A methionine lies on one strand of the target, a DUF4348 domain-containing protein from Prevotellaceae, in a site that mixes isoleucines and tyrosines with acidic loop residues. The binder is a nanobody. All structures and outcomes here are computational predictions, and none is measured by experiment.

Target: MTGKTTFYDFFKKFASDSCFQRKHILFPLKIIYEGYDYEETDSILHISKSDWIYTNFNDSIIDGQKIMLKVDTMTHTVILKGYDSGIYMKYLFKTDKRSWILFQIDDYSN

Starting nanobody: QVQLVESGGGLVQAGGSLRLSCAASGITLSRYYNGWYRQAPGKERELVAGINPGDGNTYYADSVKGRFTISRDNAKNTVYLQMNSLKPEDTAVYYCAAGRTSIRVPLYWGQGTQVTVSS

Predicted complex (target, then binder):
């Protein structure tokens, strides 16, 4: 690898290599999402390394839901959208030691 | 405080059956996606079966479809996994989980219950 790994090249490996994926996540991982119900306040949650579920971003169906993936190399963001569901999640990455790290998930799903 | 407590694991011969239970306190399970996940030694934790909030639509991994059934008893705030025709490859720690979306990281986990299927 050069001293400058592009986000696109990084994400190709991140998307489907479970060891690499786990090593490039900032734990505890921050998740920001809209409340599920009117009783919910905005929630900022953190998940631990042991609770992370490997996600193969190349799969077109995740947990029984048909999804579309969009990689935004300008904002270093990976977007999951549901075809016929309210799924809408953004995975936010930043540079880390000449590579990249997932540091936050914004969940807009409804 | 939210608690998910699994029970019903154990040792069973191949072809046998087990029923797992997950009793919840601190949340109303029917308002959350509920799932059963499993993890064998050296493997990633994987979703086995899921049940959606509200209407209770279900999802199953291909490896268990037709053999496992997820269900929920809202009055008891409990979710179940009926496991039939068990195979040695079903051996794993099984975890109950609850989350806000059907394909997102679960928010709450139980402690896990061991299922061991001997040949």
């Amino acid at each position: 690898m050069t001293g400058k790994t592009t986000f696109y090249d990084f994400f190709k490996k991140f998307a489907s290599d479970s060891c690499f994926q786990r090593k490039h996540i900032l734990f505890p991982l921050k998740i920001i999402y809209e409340g599920y119900d009117y009783e919910e306040t905005d929630s900022i949650l953190h998940i631990s390394k042991s609770d992370w579920i490997y996600t193969n971003f190349n799969d077109s169906i995740i947990d029984g839901q048909k999804i579309m993936l969009k990689v935004d190399t300008m904002t270093h963001t990976v977007i999951l959208k549901g075809y016929d569901s309210g799924i809408y999640m953004k995975y936010l990455f930043k540079t880390d030691k000449r590579s990249w790290i997932l540091f936050q998930i914004d969940d807009y799903s409804n | 405080q939210v608690q998910l407590v699994e029970s019903g694991g154990g040792l069973v011969q191949a072809g046998g059956s087990l029923r797992l239970s997950c009793a919840a306190s601190g949340i109303t399970l029917s308002r959350y996606y509920n799932g059963w996940y499993r993890q064998a030694p050296g493997k990633e934790r994987e979703l086995v079966a899921g049940i959606n909030p509200g209407d209770g639509n279900t999802y199953y991994a291909d490896s268990v479809k037709g053999r496992f059934t997820i269900s929920r008893d809202n009055a008891k705030n409990t979710v179940y996994l009926q496991m039939n025709s068990l195979k040695p490859e079903d051996t794993a720690v099984y975890y109950c989980a609850a989350g806000r979306t059907s394909i997102r990281v679960p928010l709450y986990w139980g402690q896990g219950t061991q299922v061991t299927v001997s040949s």

Numbering runs sequentially along each chain, not by an antibody scheme. Each variant is built on and compared with the incumbent, the best design so far. Changes are always in the nanobody, and target residues are identified as such.

## Variant 1

Pro53→Ser/Val105→Leu scores above the starting design and becomes the incumbent. The start has no reliable pose, but now Leu105 in CDR3 rests against the target's Met89 and Ile105, while Ser53 in CDR2 finds no lasting partner. The longer side chain plausibly reaches this hydrophobic patch better, though the serine may also contribute.

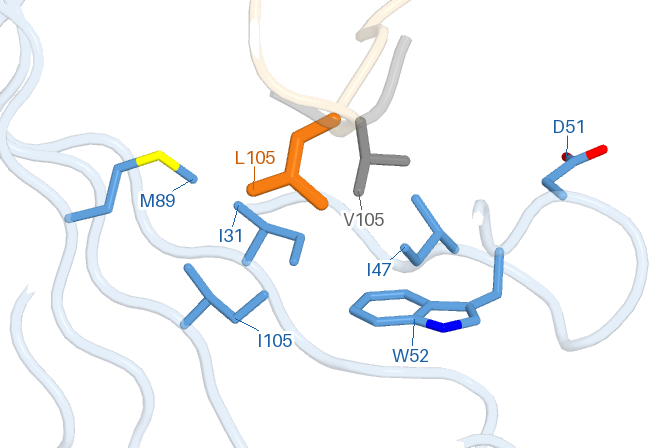
Val105→Leu near the target's Met89 and Ile105, with the old side chain gray, the new one orange and target residues blue. Each close-up shows one of several predicted models, with close polar atoms joined by dashes; the text counts only contacts that most of the models share.

## Variant 2

Arg100→Ser/Leu105→Glu is predicted to be severely damaging. The model can no longer place the nanobody with confidence. CDR3 gives up the arginine that lies against the target's Tyr33, and a carboxylate probably suits the nonpolar patch under Leu105 poorly.

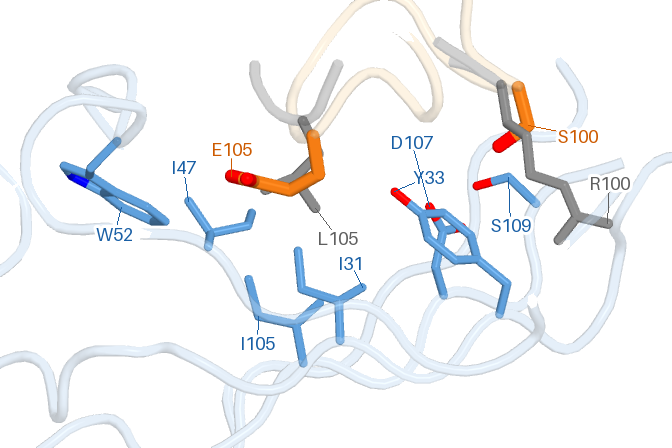
Arg100→Ser/Leu105→Glu with the target's Ile31, Tyr33 and Ile105.

## Variant 3

Tyr32→Leu/Ile103→Thr/Arg104→Asp scores far below the incumbent, and the pose becomes uncertain. Tyr32 in CDR1 has no stable contact to lose, but the CDR3 residues do. Ile103 packs against the target's Ile62 and Ile87, while Arg104 forms a salt bridge with target Asp63 and a hydrogen bond to the backbone of target Tyr54. Threonine offers less nonpolar surface, and aspartate would likely repel that acid.

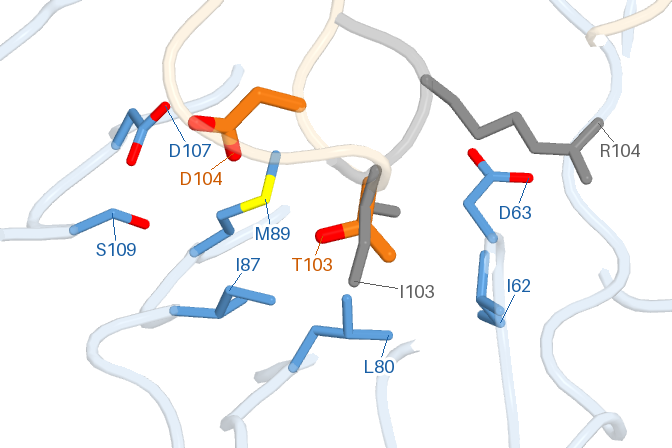
Ile103→Thr/Arg104→Asp, laid onto the earlier pose, near the target's Ile62, Asp63 and Ile87.

## Variant 4

With Tyr32→Val/Tyr59→Lys, predicted binding is much weaker, and no dependable pose emerges. Tyr59 in CDR2 covers the target's Asp63 and Gly64. Lysine's charge might seem to suit the aspartate, but it lacks the flat ring. The CDR1 change could also be responsible.

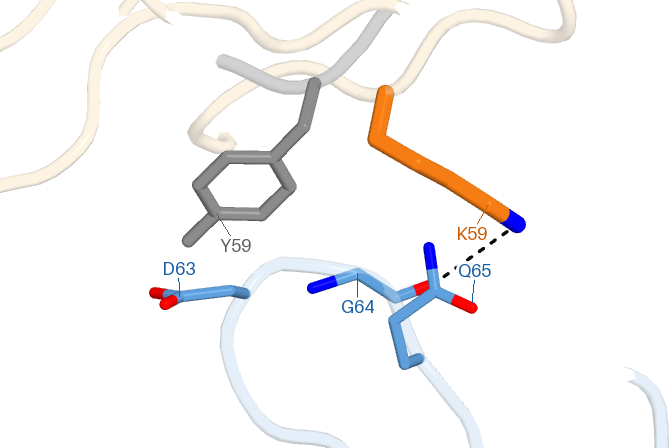
Tyr59→Lys beside the target's Asp63, Gly64 and Gln65.

## Variant 5

Asn52→Ser/Tyr59→Val is predicted to be highly beneficial and takes over as incumbent. Locally, CDR2 touches less: Ser52 drops a faint contact with the target's Gln65, and Val59 keeps target Asp63 but not Gly64. The gain may come from CDR3, where Arg100 now forms a salt bridge with target Glu40 and Thr101 hydrogen-bonds to target Asp107.

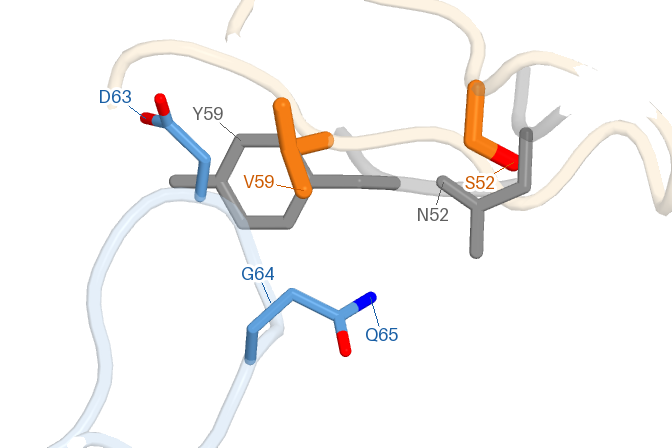
Asn52→Ser/Tyr59→Val near the target's Asp63, Gly64 and Gln65.

## Variant 6

Arg31→Gln/Leu105→Glu is predicted to be strongly deleterious, leaving no trustworthy pose. Glutamine cannot sustain CDR1's salt bridge to the target's Glu39. Leu105 is by now surrounded by target Ile47, Trp52, Met89 and Ile105, where burying a charge is probably costly.

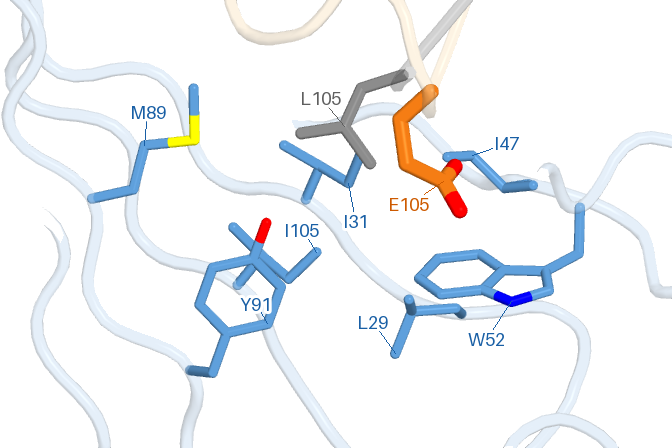
Leu105→Glu, laid onto the earlier pose, among the target's Ile47, Trp52, Met89 and Ile105.

## Variant 7

Ile27→Gln/Ser102→Tyr scores well below the incumbent. Ser102 in CDR3 only grazes the target, whereas tyrosine presses on target Ile62, Ile87 and Met89. The pose shifts, however: Gln27 makes no stable contact, and CDR1 loses its bonds to target Glu39 and Glu40. The bulky ring may gain its packing by displacing the nanobody.

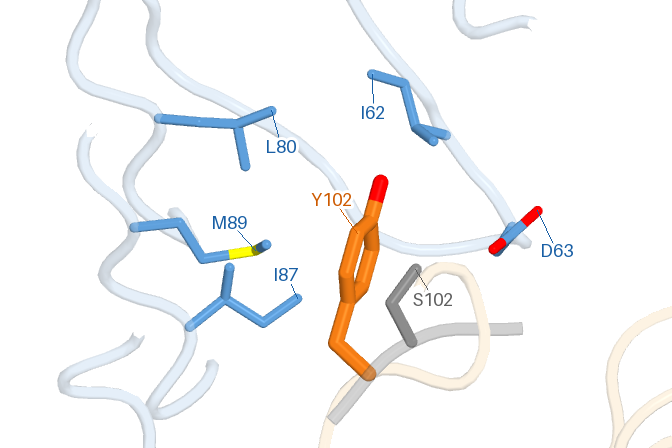
Ser102→Tyr with the target's Ile62, Ile87 and Met89.

## Variant 8

Predicted binding is far weaker for Ser52→Asn/Ser53→Gly/Val59→Tyr. Asn52 brushes the target's Gln65 again and Tyr59 regains target Gly64, but Thr101 loses its hydrogen bond to target Asp107. Position 53 stays out of steady contact, although glycine could loosen CDR2. The three effects cannot be separated.

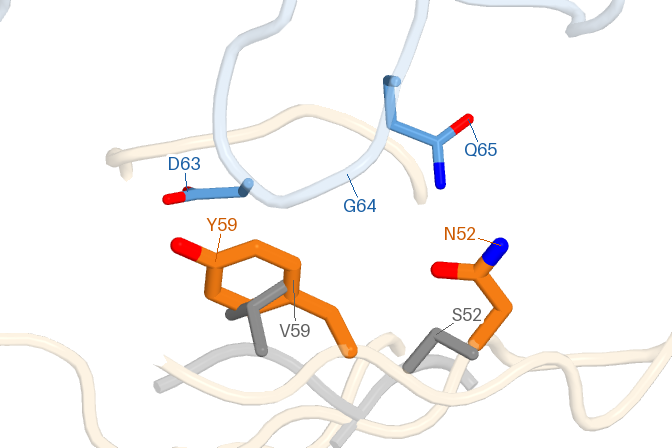
Ser52→Asn/Val59→Tyr near the target's Asp63, Gly64 and Gln65.

## Variant 9

Pro106→Val scores below the incumbent. Both residues lean on the target's Ile53 from CDR3, but framework Arg45 loses its salt bridge to target Asp51 and its packing on target Ile53. Proline's rigidity may help position these contacts in this design.

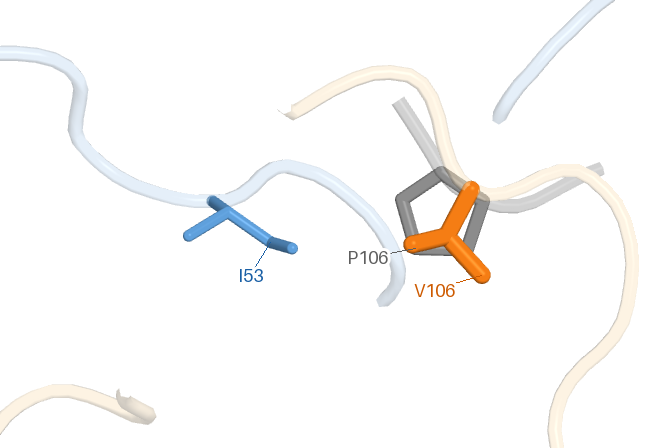
Pro106→Val beside the target's Ile53.

## Variant 10

Val59→Tyr/Leu105→Ala is predicted to be very damaging. With the pose unresolved, the tyrosine's effect near the target's Asp63 cannot be judged. Alanine's lone methyl is likely too short to fill the hydrophobic patch that Leu105 occupies.

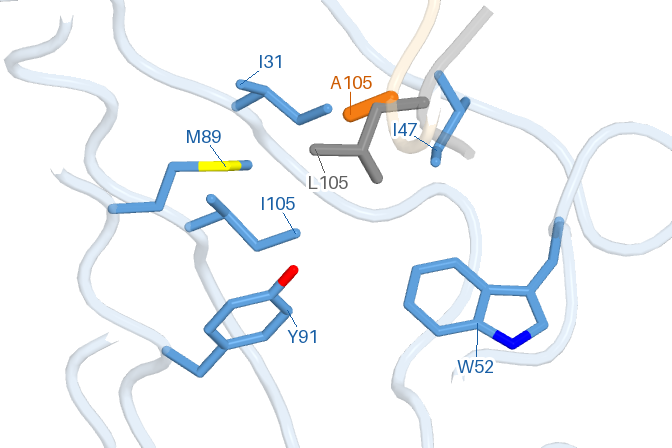
Leu105→Ala among the target's Ile47, Trp52, Met89 and Ile105.

## Variant 11

Gly99→Tyr/Ile103→Leu/Pro106→Val, all in CDR3, is predicted to be advantageous and is carried forward. Ile103 lies against the target's Asp63, whereas Leu103 settles among target Ile62, Ile67, Ile87 and Met89, better company for a nonpolar side chain. Tyr99 has no lasting contact, and Val106 only skims target Ile53. Since that valine scores lower alone, the leucine is the likeliest source of the gain, though it is not isolated.

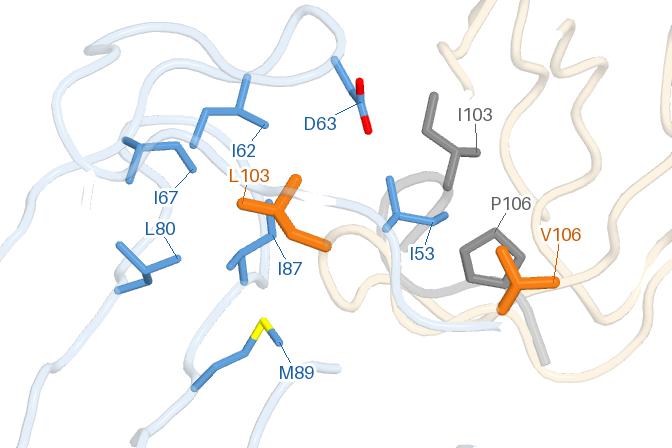
Ile103→Leu/Pro106→Val, with the old binder laid onto the new pose, near the target's Ile53, Ile62, Ile67 and Ile87.

## Variant 12

Ser53→Gly/Leu105→Ala falls far below the incumbent in score, and the model finds no convincing pose. Ser53 has no steady partner, while Leu105 sits on the target's Ile31, Met89 and Ile105. Lost hydrophobic packing is the simpler explanation, but a more flexible CDR2 may add to it.

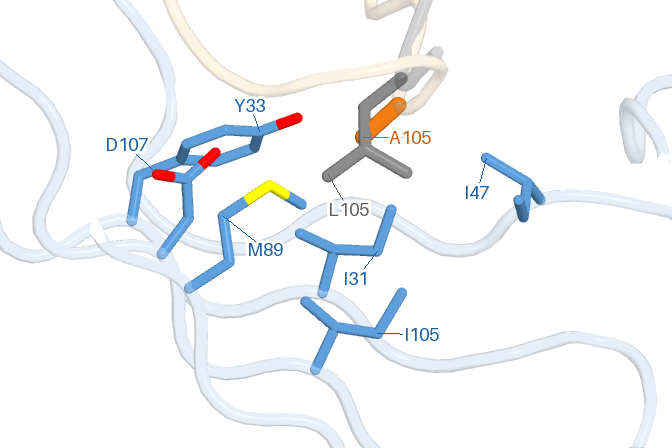
Leu105→Ala near the target's Ile31, Met89 and Ile105.

## Variant 13

For Thr101→Ser/Ser102→Leu/Leu103→Ile, predicted binding is much weaker. Thr101 fits against the target's Gly86, Ile87, Ser109 and Asn110 and hydrogen-bonds to the last one's backbone. Serine keeps none of this, instead taking over the bond to target Asp107 that Leu102 cannot make. Leu102 moves onto target Ile87, and Ile103 trades target Ile67 for Asp63. This stretch of CDR3 seems sensitive to side-chain shape.

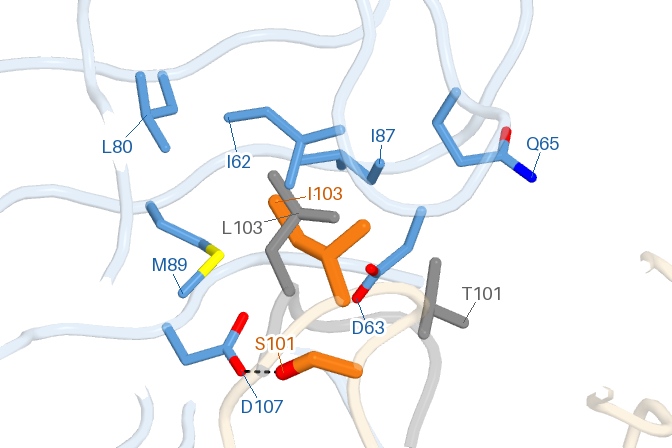
Thr101→Ser/Leu103→Ile with the target's Ile62, Asp63, Ile87 and Asp107.

## Variant 14

Arg31→Leu/Arg100→Lys is predicted to be markedly deleterious. Position 31 swaps one marginal contact for another. Lys100 keeps the target's Tyr33, adds Tyr36 and bonds to the backbone of target Glu34, but neighbouring Thr101 loses much of its packing. Preserving the charge at 100 may not preserve the loop's placement.

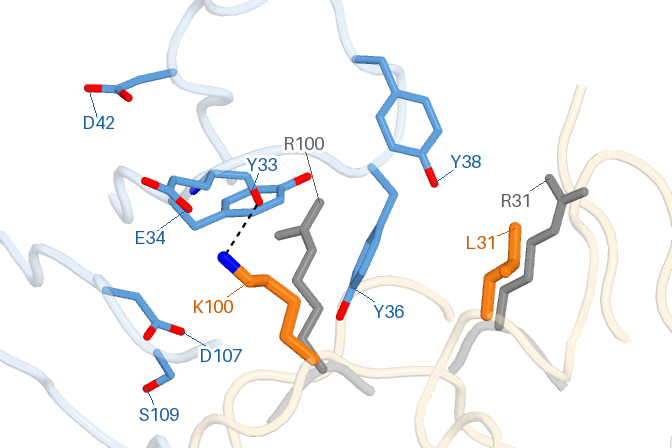
Arg31→Leu/Arg100→Lys near the target's Tyr33, Glu34, Tyr36 and Tyr38.

## Variant 15

Val59→Tyr scores above the incumbent and replaces it. Valine now hardly reaches the target's Asp63 and Gln65, whereas the ring lies across target Asp63 and Gly64, plausibly helped by glycine's lack of a side chain. This isolated gain suggests that Ser52, rather than valine, drives the improvement in variant 5, although the background differs.

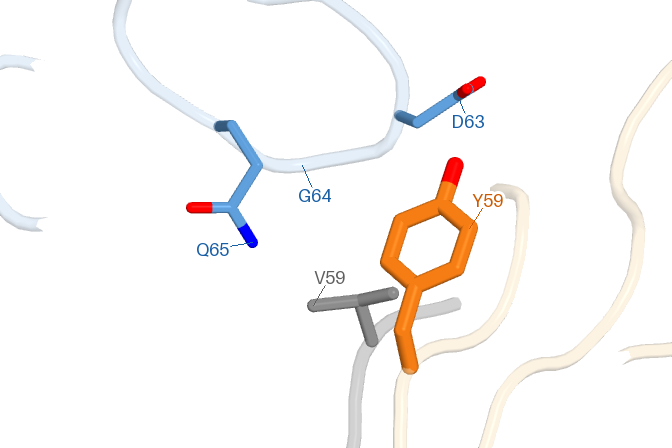
Val59→Tyr beside the target's Asp63, Gly64 and Gln65.

## Variant 16

Tyr59→Arg/Thr101→His is predicted to be heavily damaging. Arg59 makes only glancing contact with the target's Asp63 and Gln65. His101 retains most of threonine's partners and adds hydrogen bonds to target Gln65 and Ser109, so its contacts do not explain the drop. Losing the ring at 59 is the more visible cost.

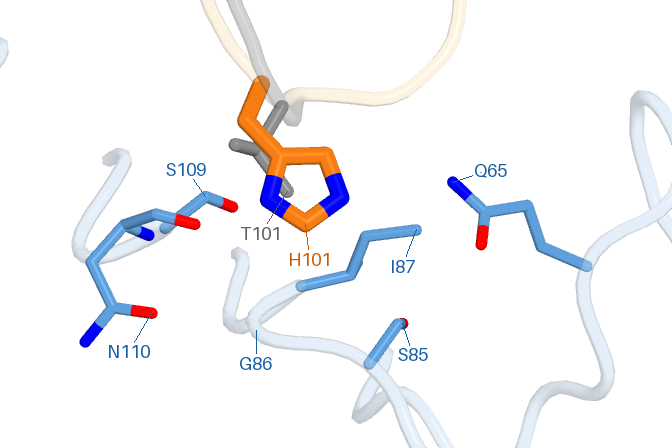
Thr101→His with the target's Gln65, Gly86, Ser109 and Asn110.

## Variant 17

Arg100→Val/Leu103→Trp scores far lower than the incumbent and has no credible pose. Valine cannot replace arginine's salt bridge to the target's Glu40 and is probably too short to span target Tyr33 and Tyr38. Tryptophan may overfill the space among target Ile62, Ile67, Leu80 and Ile87.

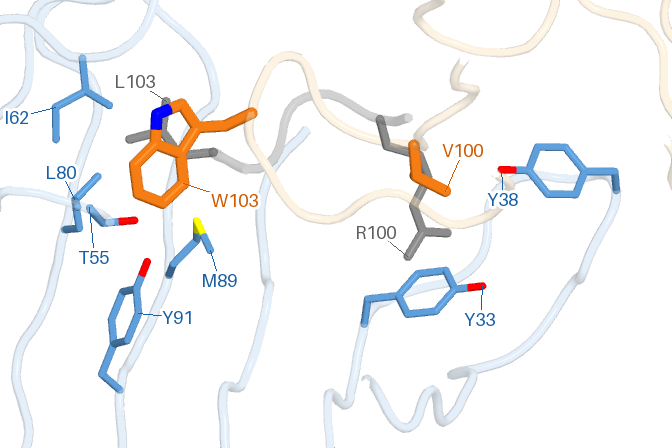
Arg100→Val/Leu103→Trp near the target's Tyr33, Tyr38, Ile62 and Leu80.

## The best design

Variant 15 is the best overall, scoring far above the start with a confidently predicted interface. It carries Asn52→Ser/Pro53→Ser/Gly99→Tyr/Ile103→Leu/Val105→Leu/Pro106→Val, with the original Tyr59 restored.

Final nanobody: QVQLVESGGGLVQAGGSLRLSCAASGITLSRYYNGWYRQAPGKERELVAGISSGDGNTYYADSVKGRFTISRDNAKNTVYLQMNSLKPEDTAVYYCAAYRTSLRLVLYWGQGTQVTVSS

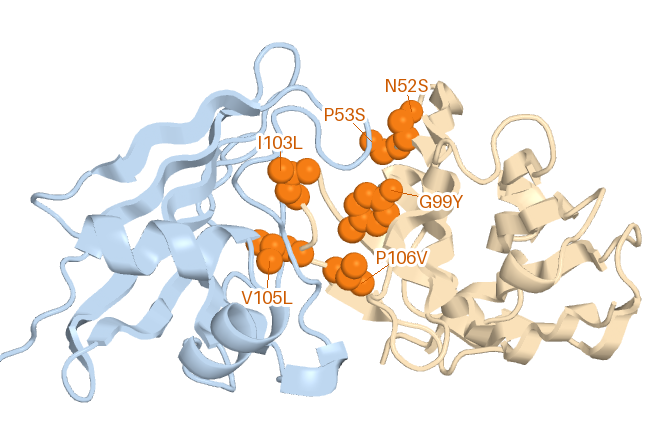
The final complex, with the target pale blue, the nanobody pale orange and side chains that differ from the start as orange spheres.

## What this target wants

The predictions favor an interface carried by CDR3 positions 100 to 105. Leucines suit both hydrophobic patches, Leu103 among the target's Ile62, Ile67, Leu80 and Ile87, and Leu105 on target Ile31, Met89 and Ile105. Arginines suit the acidic loops, Arg100 pairing with target Glu40 and Arg104 with target Asp63. Between them, small polar residues are favored: Thr101 bonds to the backbone of target Asn110, and Ser102 to target Asp107.

Outside CDR3, the model prefers a ring at 59 over the target's Asp63 and Gly64 and, less certainly, serines at 52 and 53. The framework contributes too, with Tyr37 and Trp109 on target Ile53 and Glu44 pairing with target Arg22.

The predictions argue against a charge or a very short side chain at 105, bulk at 102, tryptophan at 103, a basic residue at 59, and replacing either CDR3 arginine. These warnings all come from combined changes, so each is an inference.